# Fitting an antibody to a bacterial nucleotidyltransferase

The surface this antibody covers is mostly loop, bordered by short stretches of helix. It mixes acidic and basic side chains with aromatic rings, proline and exposed backbone. It belongs to a bacterial polymerase beta nucleotidyltransferase domain-containing protein.

Target sequence: MIKATPEQLKIISAILAVHVPGVEARVFGSRITGTPKDYSDLDLALVGAAKLDTAVIGNLREAFEESDIPFRVDIIDWHSISKEFQKIILKKYEVLTP

Starting antibody variable domains: VH: QVQLQESGPGLVKPSETLSLTCTVSGFSIDGAIVHWVRQAPGKGLEWLGVIHVGLIIDYNTPFTSRLTISVDTSKNQFSLKLSSVTAADTAVYYCARERHDGLDHWGQGTLVTVSS VL: EIVLTQSPDFQSVTPKEKVTITCRASQSIRDNLHWYQQKPDQSPKLLIKHASTLESGIPSRFSGSGSGTDFTLTINSLEAEDAATYYCQQNGILPATFGQGTKLEIK

Predicted starting complex, target first:
């Protein structure tokens, strides 16, 4: 399960729905693996049909900064990372559902 | 205006429990990330612990057996209890809010003296 | 536990001059290094987060740089009100830790 409160997941999903409608969001990293002390960032891979516009990513980061989410949401574009890193994420992730 | 304010007794006897409350305003403590930090007179800052409200609590290693952090969301407060205190626990105690990894707002601090 | 070592421990500085304070981490913490200013009898004040991001309301004469293990706080053109103790802090690897502090005084 994703390590964030239900209310935090609702806020994150609402922001994603406004800024990147229809884009699948995959939570990976420490908030999925559950090791004790890995709770600083929420790692989010966005899987669009193609590489996302950098302005869209920038607007999304600003929306998280202005929100009630107190931690950093670390956003990567699925199509901007190496295939090796994609394989690592595919081993363990959860889809953030609206 | 985001504000945090520590309250509690300024004098605690050795072997007793130090108990402090931080009252926050300007934000809801529900879902927040809040810390306790202390500073012995003339010394540097020492991190005590953090609560991710509704999720987890973590304590600095030397304090795991003596320190309890708790929250009362209905009062917009979180608290610190440190048991079995000695003179080494004499310090100014701060509460602070974390936003995006920085402690962006701090209380004014409250001096707690451990003395017979 | 991550040890943060600041240098120098103390510096007496002339107004208008450039001041550089360093912080070295015992292992890589990427950009998870933050800087605080503490004036006598006051609470710490956040200056910079993530090594180089200036906090809102902090004068532009303050800047930060570095990543991994070596970090620097710079004050360009020191002002009298900058006399304070400066702490680096990391929260990339719990427990969170502070450097020992660097005290700046005005000549």
């Amino acid at each position: 399960m994703i390590k964030a409160t239900p209310e935090q997941l609702k806020i994150i999903s609402a922001i994603l729905a406004v800024h990147v409608p229809g884009v699948e969001a995959r939570v990976f990293g420490s908030r999925i693996t559950g090791t004790p002390k890995d709770y600083s960032d929420l790692d989010l891979a966005l899987v669009g049909a193609a590489k996302l516009d950098t302005a869209v990513i920038g607007n999304l980061r600003e929306a998280f900064e202005e929100s009630d989410i107190p931690f950093r949401v670390d956003i990567i574009d699925w199509h901007s990372i190496s295939k090796e890193f994609q394989k690592i994420i595919l081993k363990k992730y959860e889809v953030l559902t609206p | 205006q985001v504000q945090l304010q520590e309250s509690g007794p300024g004098l605690v006897k050795p072997s007793e429990t130090l108990s402090l409350t931080c009252t926050v305003s300007g934000f809801s403590i529900d879902g927040a990330i809040v810390h306790w930090v202390r500073q012995a007179p003339g010394k540097g800052l020492e991190w005590l612990g953090v609560i991710h409200v509704g999720l987890i609590i973590d304590y600095n290693t030397p304090f795991t057996s003596r320190l309890t952090i708790s929250v009362d969301t209905s009062k917009n407060q979180f608290s610190l209890k440190l048991s079995s205190v000695t003179a080494a626990d004499t310090a100014v105690y701060y509460c602070a809010r974390e936003r995006h990894d920085g402690l962006d707002h701090w209380g004014q601090g409250t001096l707690v003296t451990v003395s017979s | 536990e991550i040890v943060l070592t600041q240098s120098p421990d103390f510096q007496s500085v002339t107004p208008k001059e450039k001041v550089t304070i360093t912080c070295r981490a015992s292992q890589s913490i990427r950009d998870n290094l933050h800087w605080y200013q503490q004036k006598p009898d006051q609470s710490p004040k956040l200056l910079i987060k993530h090594a180089s991001t200036l906090e809102s309301g902090i004068p532009s004469r303050f800047s930060g740089s570095g990543s991994g293990t070596d970090f620097t706080l710079t004050i360009n053109s020191l002002e009298a009100e900058d006399a304070a103790t400066y702490y680096c802090q990391q929260n990339g690897i719990l427990p969170a830790t502070f450097g020992q502090g660097t005290k700046l005084e005005i000549k």

Nothing here has been measured: the structures and all effects on binding are a model's predictions. Numbering runs sequentially along each chain. Antibody residues are marked heavy-chain or light-chain, and unmarked residues belong to the target. Each candidate is made from the best design so far and compared with it.

## The third heavy-chain loop and its neighbours

Problem: Heavy-chain D101 sits near the target's D41, acid beside acid. What does lengthening it with D101E do?

Solution: Computed binding is essentially unchanged, and the starting design stays. The glutamate touches and hydrogen-bonds to S40 but remains near D41, so any repulsion probably persists.

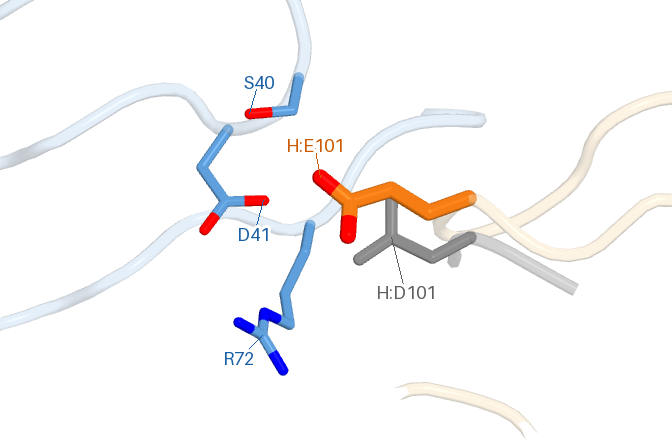
Heavy-chain D101E near S40, D41 and R72, with the old side chain gray, the new one orange and target residues blue. These views use one predicted model apiece and draw its polar contacts as dashes; only those that persist from model to model count as bonds in the text.

Problem: Heavy-chain R99 hydrogen-bonds to the backbone of E65, S67 and I69, while light-chain D31 forms a salt bridge with R72. How does heavy-chain R99K + light-chain D31Y fare?

Solution: The predicted loss is large, and the pair is dropped. The antibody cannot be placed reliably. Lysine offers fewer hydrogen bonds than arginine and tyrosine lacks the acid's charge, so either could be responsible.

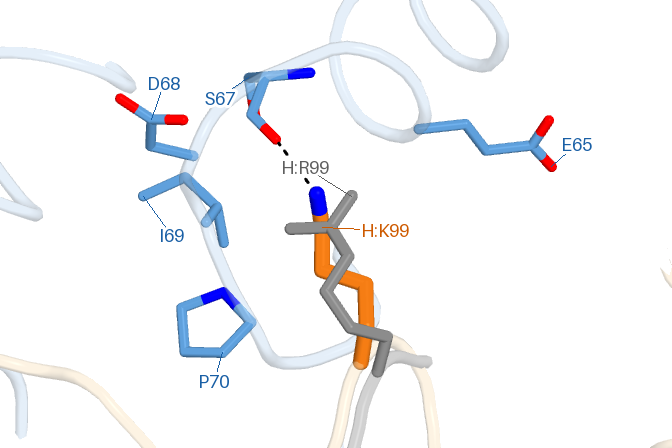
Heavy-chain R99K with target E65, S67, D68, I69 and P70.

Problem: Heavy-chain I56 rests against Y39, and heavy-chain E98 only grazes P70. What follows from I56D + E98Q?

Solution: Computed binding goes up, making this the best design so far. The aspartate still touches Y39, while the glutamine lies against P70 and hydrogen-bonds to the backbone of Y39 and P70. An amide can donate hydrogen bonds that a carboxylate cannot, which may help, though the gain belongs to the pair.

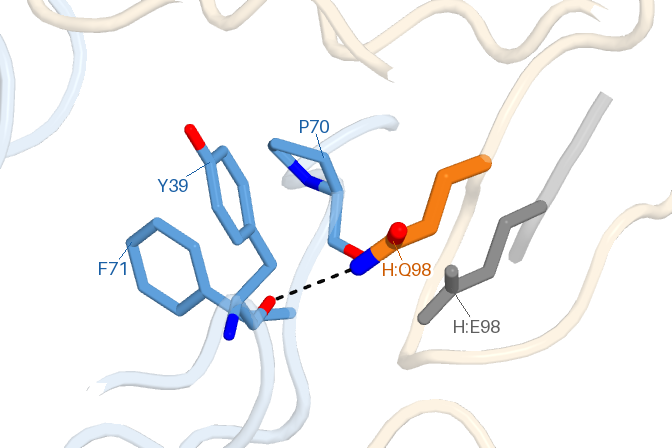
Heavy-chain E98Q with target Y39, P70 and F71.

Problem: Heavy-chain H100 now touches E65 and hydrogen-bonds to the backbone of F64, E65, S67, I69 and P70. Heavy-chain D101, still near D41, contacts S40, P70, F71 and R72. What about H100T + D101Y?

Solution: This candidate is a poorer predicted binder and is set aside. Threonine keeps only the E65 contact and the P70 backbone bond, and tyrosine leans on R72. The thinner hydrogen-bond network is a likely cause, along with a lost salt bridge between heavy-chain R99 and D68.

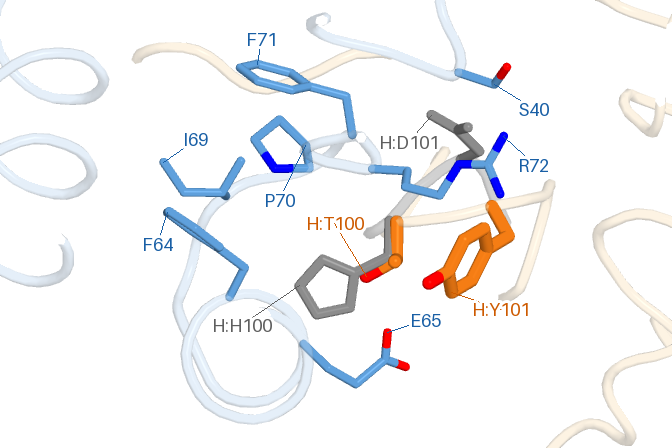
Heavy-chain H100T + D101Y with target S40, E65, P70 and R72.

Problem: Heavy-chain D58 pairs with K37 and hydrogen-bonds to Y39, while heavy-chain H100 holds the backbone between F64 and P70. What happens with D58I + H100W?

Solution: Computed binding goes down sharply, and neither mutation is kept. No dependable arrangement emerges. Isoleucine cannot form the salt bridge and tryptophan may be too large, but their effects cannot be separated.

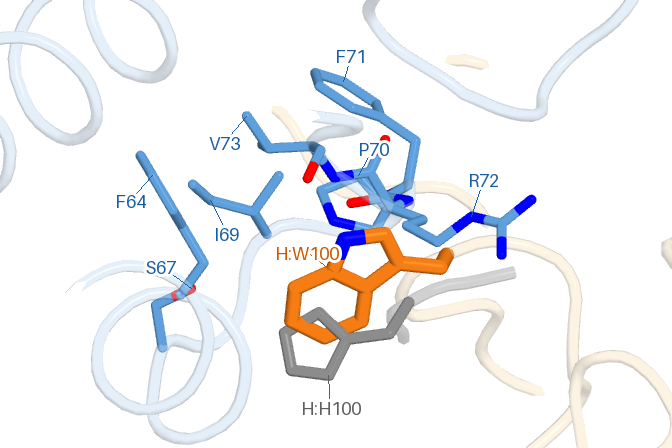
Heavy-chain H100W with target F64, S67, I69 and P70.

## Around target Y39, P70 and R72

Problem: Heavy-chain I33 touches Y39 and P70, and light-chain H50 lies against R72. Where does heavy-chain I33Y + light-chain H50E lead?

Solution: It leads to a predicted loss and is dropped. The tyrosine adds contact with F71 and a hydrogen bond to R31, and the glutamate bridges to R72. However, that acid also sits near D41, and heavy-chain H52 and heavy-chain D58 lose Y39. These costs may outweigh the additions.

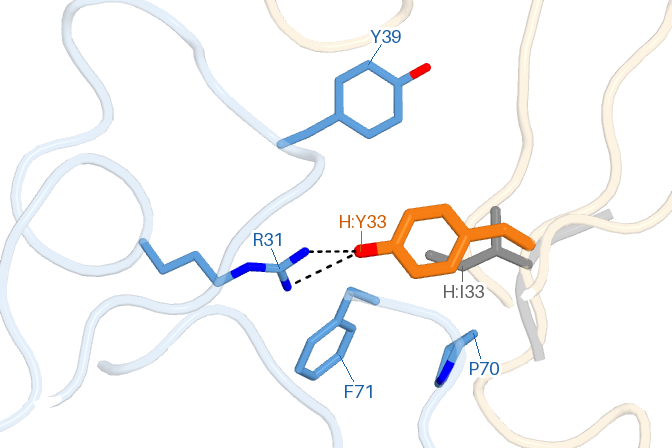
Heavy-chain I33Y with target R31, Y39, P70 and F71.

Problem: Light-chain R30 forms a salt bridge with D41 but sits near the positive R72. What does R30L change?

Solution: Computed binding holds level, so arginine stays. Leucine makes no lasting target contact. Removing an attraction and a repulsion together may roughly cancel.

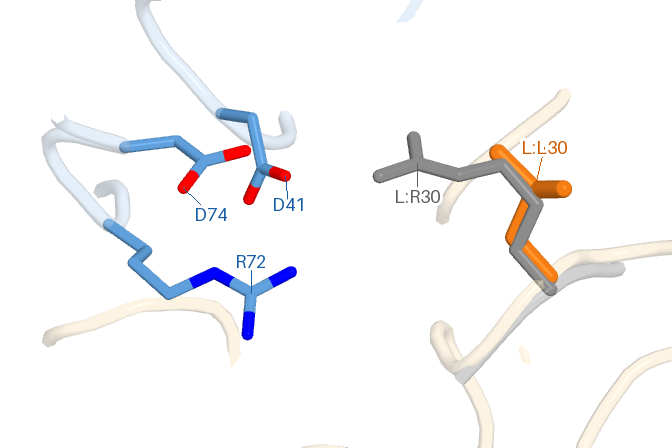
Light-chain R30L with target D41, R72 and D74.

Problem: Heavy-chain I33 still lies against Y39 and P70. What is the effect of I33A?

Solution: The predicted gain is large, and this becomes the best design so far. Alanine keeps P70 and gives up Y39, which now hydrogen-bonds to heavy-chain D56. Heavy-chain D30 reaches E7, although some other contacts disappear. A small side chain plausibly lets the surrounding loops settle better.

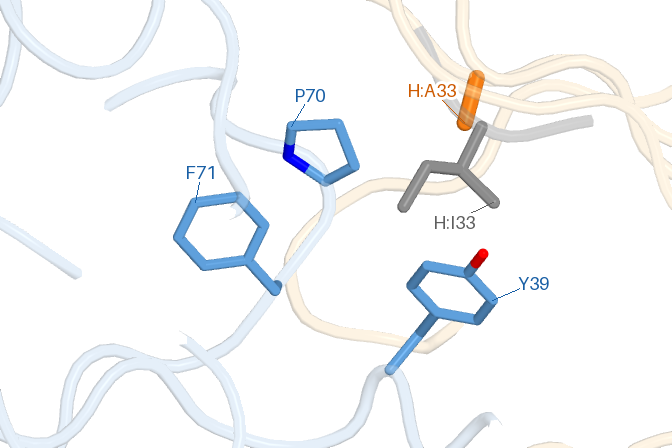
Heavy-chain I33A with target Y39, P70 and F71.

## The flanks of the site

Problem: Heavy-chain V53 makes only glancing contact with T5. How does V53S compare?

Solution: It is a far poorer predicted binder, so valine stays. The model finds no trustworthy placement, and so slight a contact does not explain the loss. Valine may support the shape of its own loop.

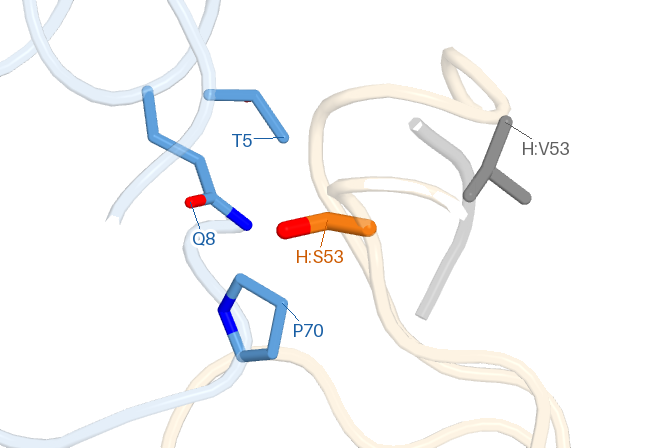
Heavy-chain V53S with target T5, Q8 and P70.

Problem: Light-chain D31 forms a salt bridge with R72. What comes of D31K?

Solution: Computed binding goes down steeply, and aspartate is retained. Lysine finds no stable partner, and heavy-chain D56 no longer rests against Y39. The likely reason is that R72 favors an opposite charge here.

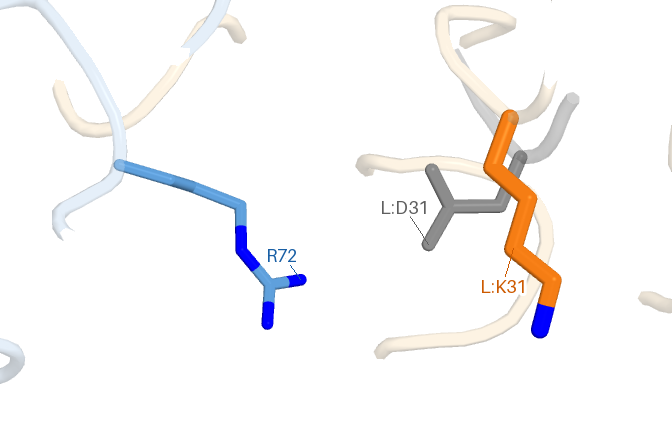
Light-chain D31K with target R72.

Problem: Heavy-chain D58 forms a salt bridge with K37. How does D58E fare?

Solution: It is a better predicted binder and becomes the best design so far. The bridge remains, light-chain L94 gains a backbone hydrogen bond with K37, light-chain I93 meets D38, and heavy-chain D101 meets F71. The longer acid may hold the lysine while letting the light chain sit closer.

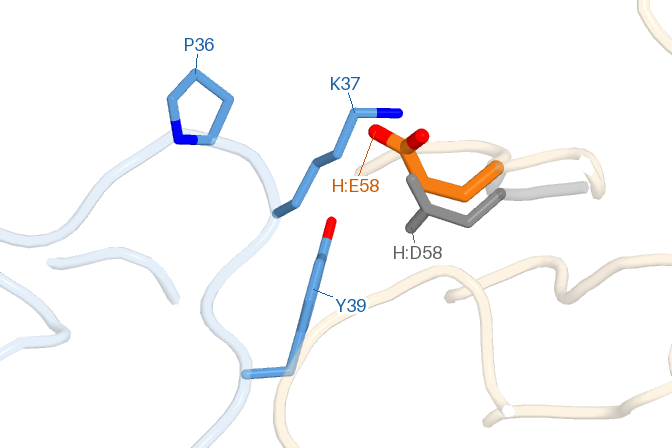
Heavy-chain D58E with target P36, K37 and Y39.

## The centre and the adjoining light chain

Problem: Heavy-chain Q98 touches P70 and hydrogen-bonds to its backbone. Heavy-chain H100 touches E65 and bonds to the backbone of F64, S67, I69 and P70. What does Q98F + H100S do?

Solution: A large predicted loss rules the pair out. The structure is too uncertain to read, but phenylalanine lacks the amide and serine lacks histidine's reach, so both could disrupt the hydrogen bonds.

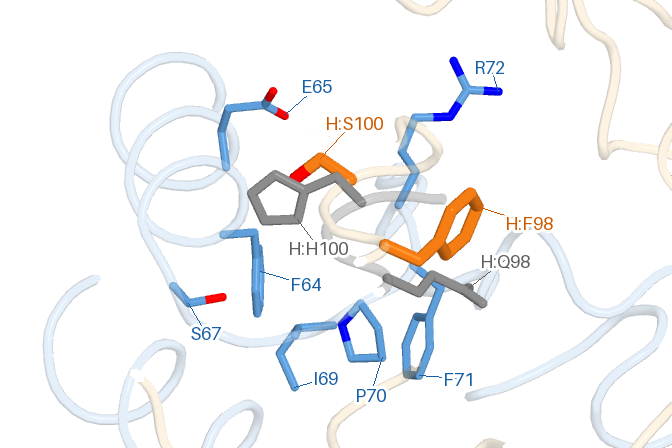
Heavy-chain Q98F + H100S with target F64, E65, S67, I69 and P70.

Problem: Light-chain N32 lightly brushes S40, D41 and R72. What happens with N32S?

Solution: Computed binding goes down, and asparagine stays. Serine has no persistent target contact. Elsewhere, heavy-chain E58 loses its K37 bridge, light-chain G92 its Y39 backbone bond, and light-chain I93 its D38 contact. Asparagine may help position these residues against the target loop.

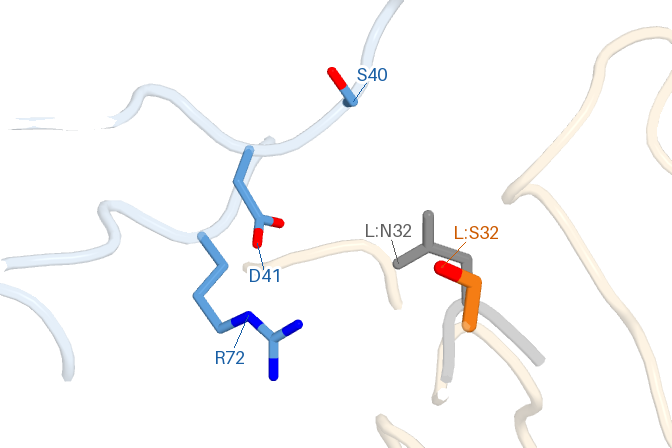
Light-chain N32S with target S40, D41 and R72.

Problem: Heavy-chain Q98 both touches and hydrogen-bonds to P70. What about Q98I?

Solution: The result is a predicted loss, so glutamine remains. Isoleucine still touches P70 but cannot make the hydrogen bond, suggesting that nonpolar contact alone is not enough.

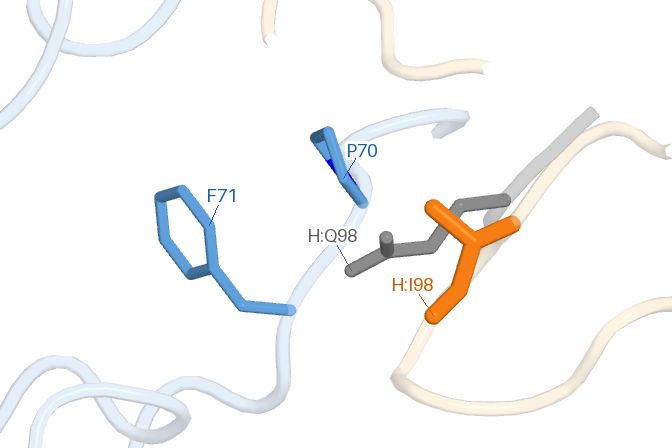
Heavy-chain Q98I with target P70 and F71.

Problem: With heavy-chain Q98 still against P70, how does the aromatic Q98W compare?

Solution: This candidate is a much poorer predicted binder and is discarded. It has no reliable modelled placement. The broad ring probably crowds a space suited to a slender amide.

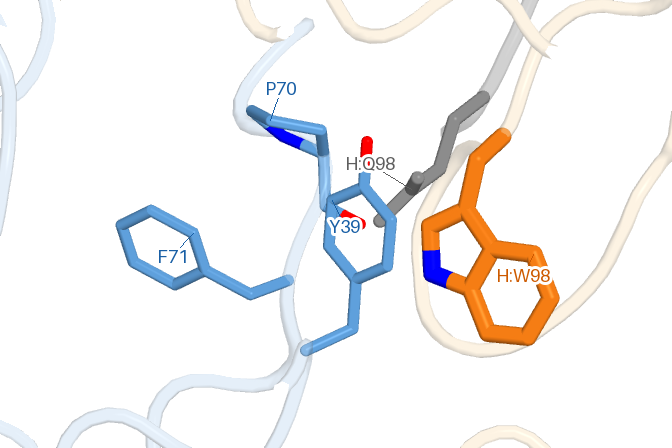
Heavy-chain Q98W with target Y39, P70 and F71.

## The first and third heavy-chain loops

Problem: Heavy-chain D30 touches E7, another acid. What follows from the uncharged D30M?

Solution: Computed binding is about the same, and the mutation is not kept. Methionine touches E7 too, so charge seems to matter little here.

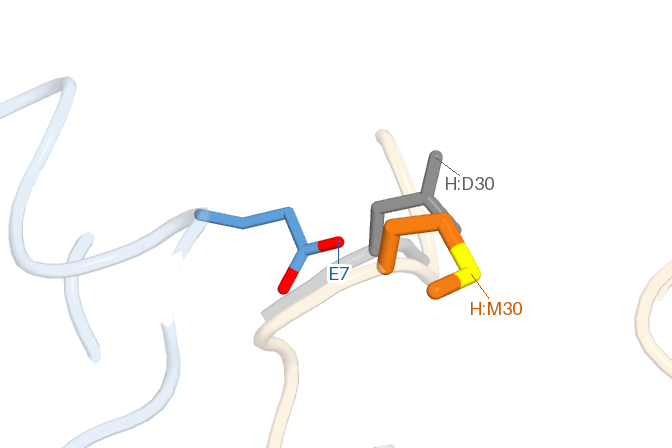
Heavy-chain D30M with target E7.

Problem: Heavy-chain A33 sits against P70. Where does A33M lead?

Solution: Computed binding goes down a long way, and alanine stays. Methionine touches both Y39 and P70, but heavy-chain H52 loses Y39 and heavy-chain D30 loses E7, while contacts appear at K3 and Q8. As with isoleucine and tyrosine, bulk here seems to shift the neighbours unfavorably.

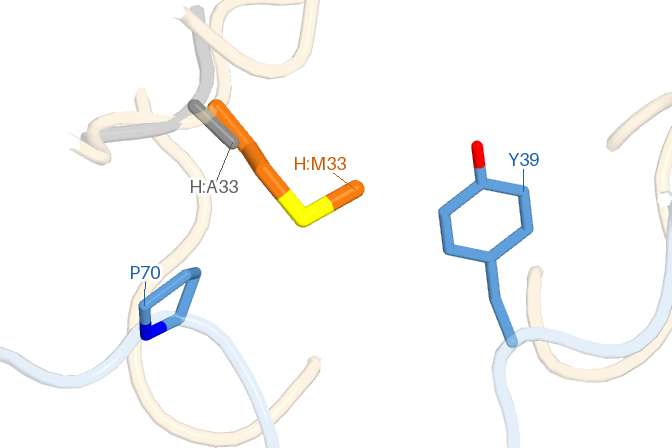
Heavy-chain A33M with target Y39 and P70.

Problem: Heavy-chain H100 bonds to the backbone of F64, S67, I69 and P70. Heavy-chain D101, near D41, touches F71 and bonds to the backbone of P70 and R72. What does H100N + D101N bring?

Solution: It brings a predicted loss and is dropped. Bonds between the backbones survive, but those from the side chains to F64, S67 and R72 vanish, as does the bridge from heavy-chain R99 to D68. These apparently matter more than relieving repulsion with D41.

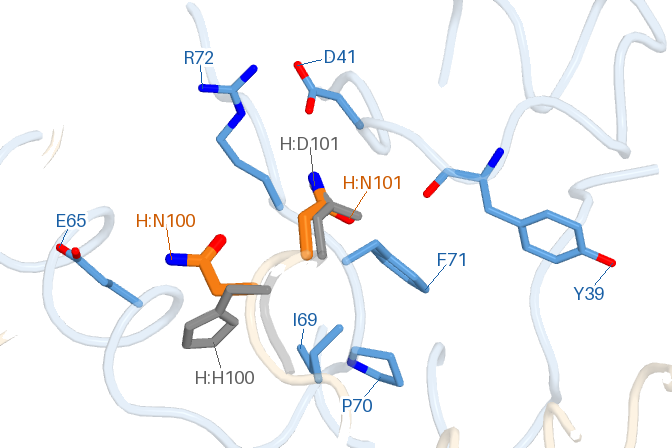
Heavy-chain H100N + D101N with target D41, E65, I69, P70, F71 and R72.

## The whole interface

The best design overall carries heavy-chain I33A + I56D + D58E + E98Q and is a far better predicted binder than the start.

Final sequences: VH: QVQLQESGPGLVKPSETLSLTCTVSGFSIDGAAVHWVRQAPGKGLEWLGVIHVGLDIEYNTPFTSRLTISVDTSKNQFSLKLSSVTAADTAVYYCARQRHDGLDHWGQGTLVTVSS VL: EIVLTQSPDFQSVTPKEKVTITCRASQSIRDNLHWYQQKPDQSPKLLIKHASTLESGIPSRFSGSGSGTDFTLTINSLEAEDAATYYCQQNGILPATFGQGTKLEIK

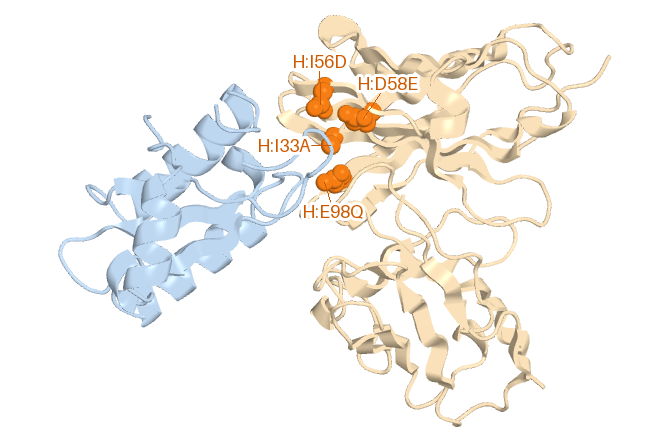
The final complex, with the target pale blue, the antibody pale orange and side chains that differ from the start as orange spheres.

At the centre, the predictions favor polar side chains that hydrogen-bond to the target backbone between F64 and R72: heavy-chain Q98, R99, H100 and an acid at 101. The evidence is most direct for the glutamine, since the arginine, the histidine and the acid's charge are removed only in paired mutations. Beside P70, they favor a small residue, alanine, at heavy-chain 33.

Around that centre, they favor acids facing the target's bases, with heavy-chain E58 at K37 and light-chain D31 at R72, while heavy-chain H52 and heavy-chain D56 meet Y39. Position 30 of each chain tolerates the replacement tried. The predictions argue against bulk at heavy-chain 33, hydrophobic side chains at heavy-chain 98 and a positive charge at light-chain 31. They also disfavor trimming heavy-chain V53 or light-chain N32 to serine, however little those residues touch the target.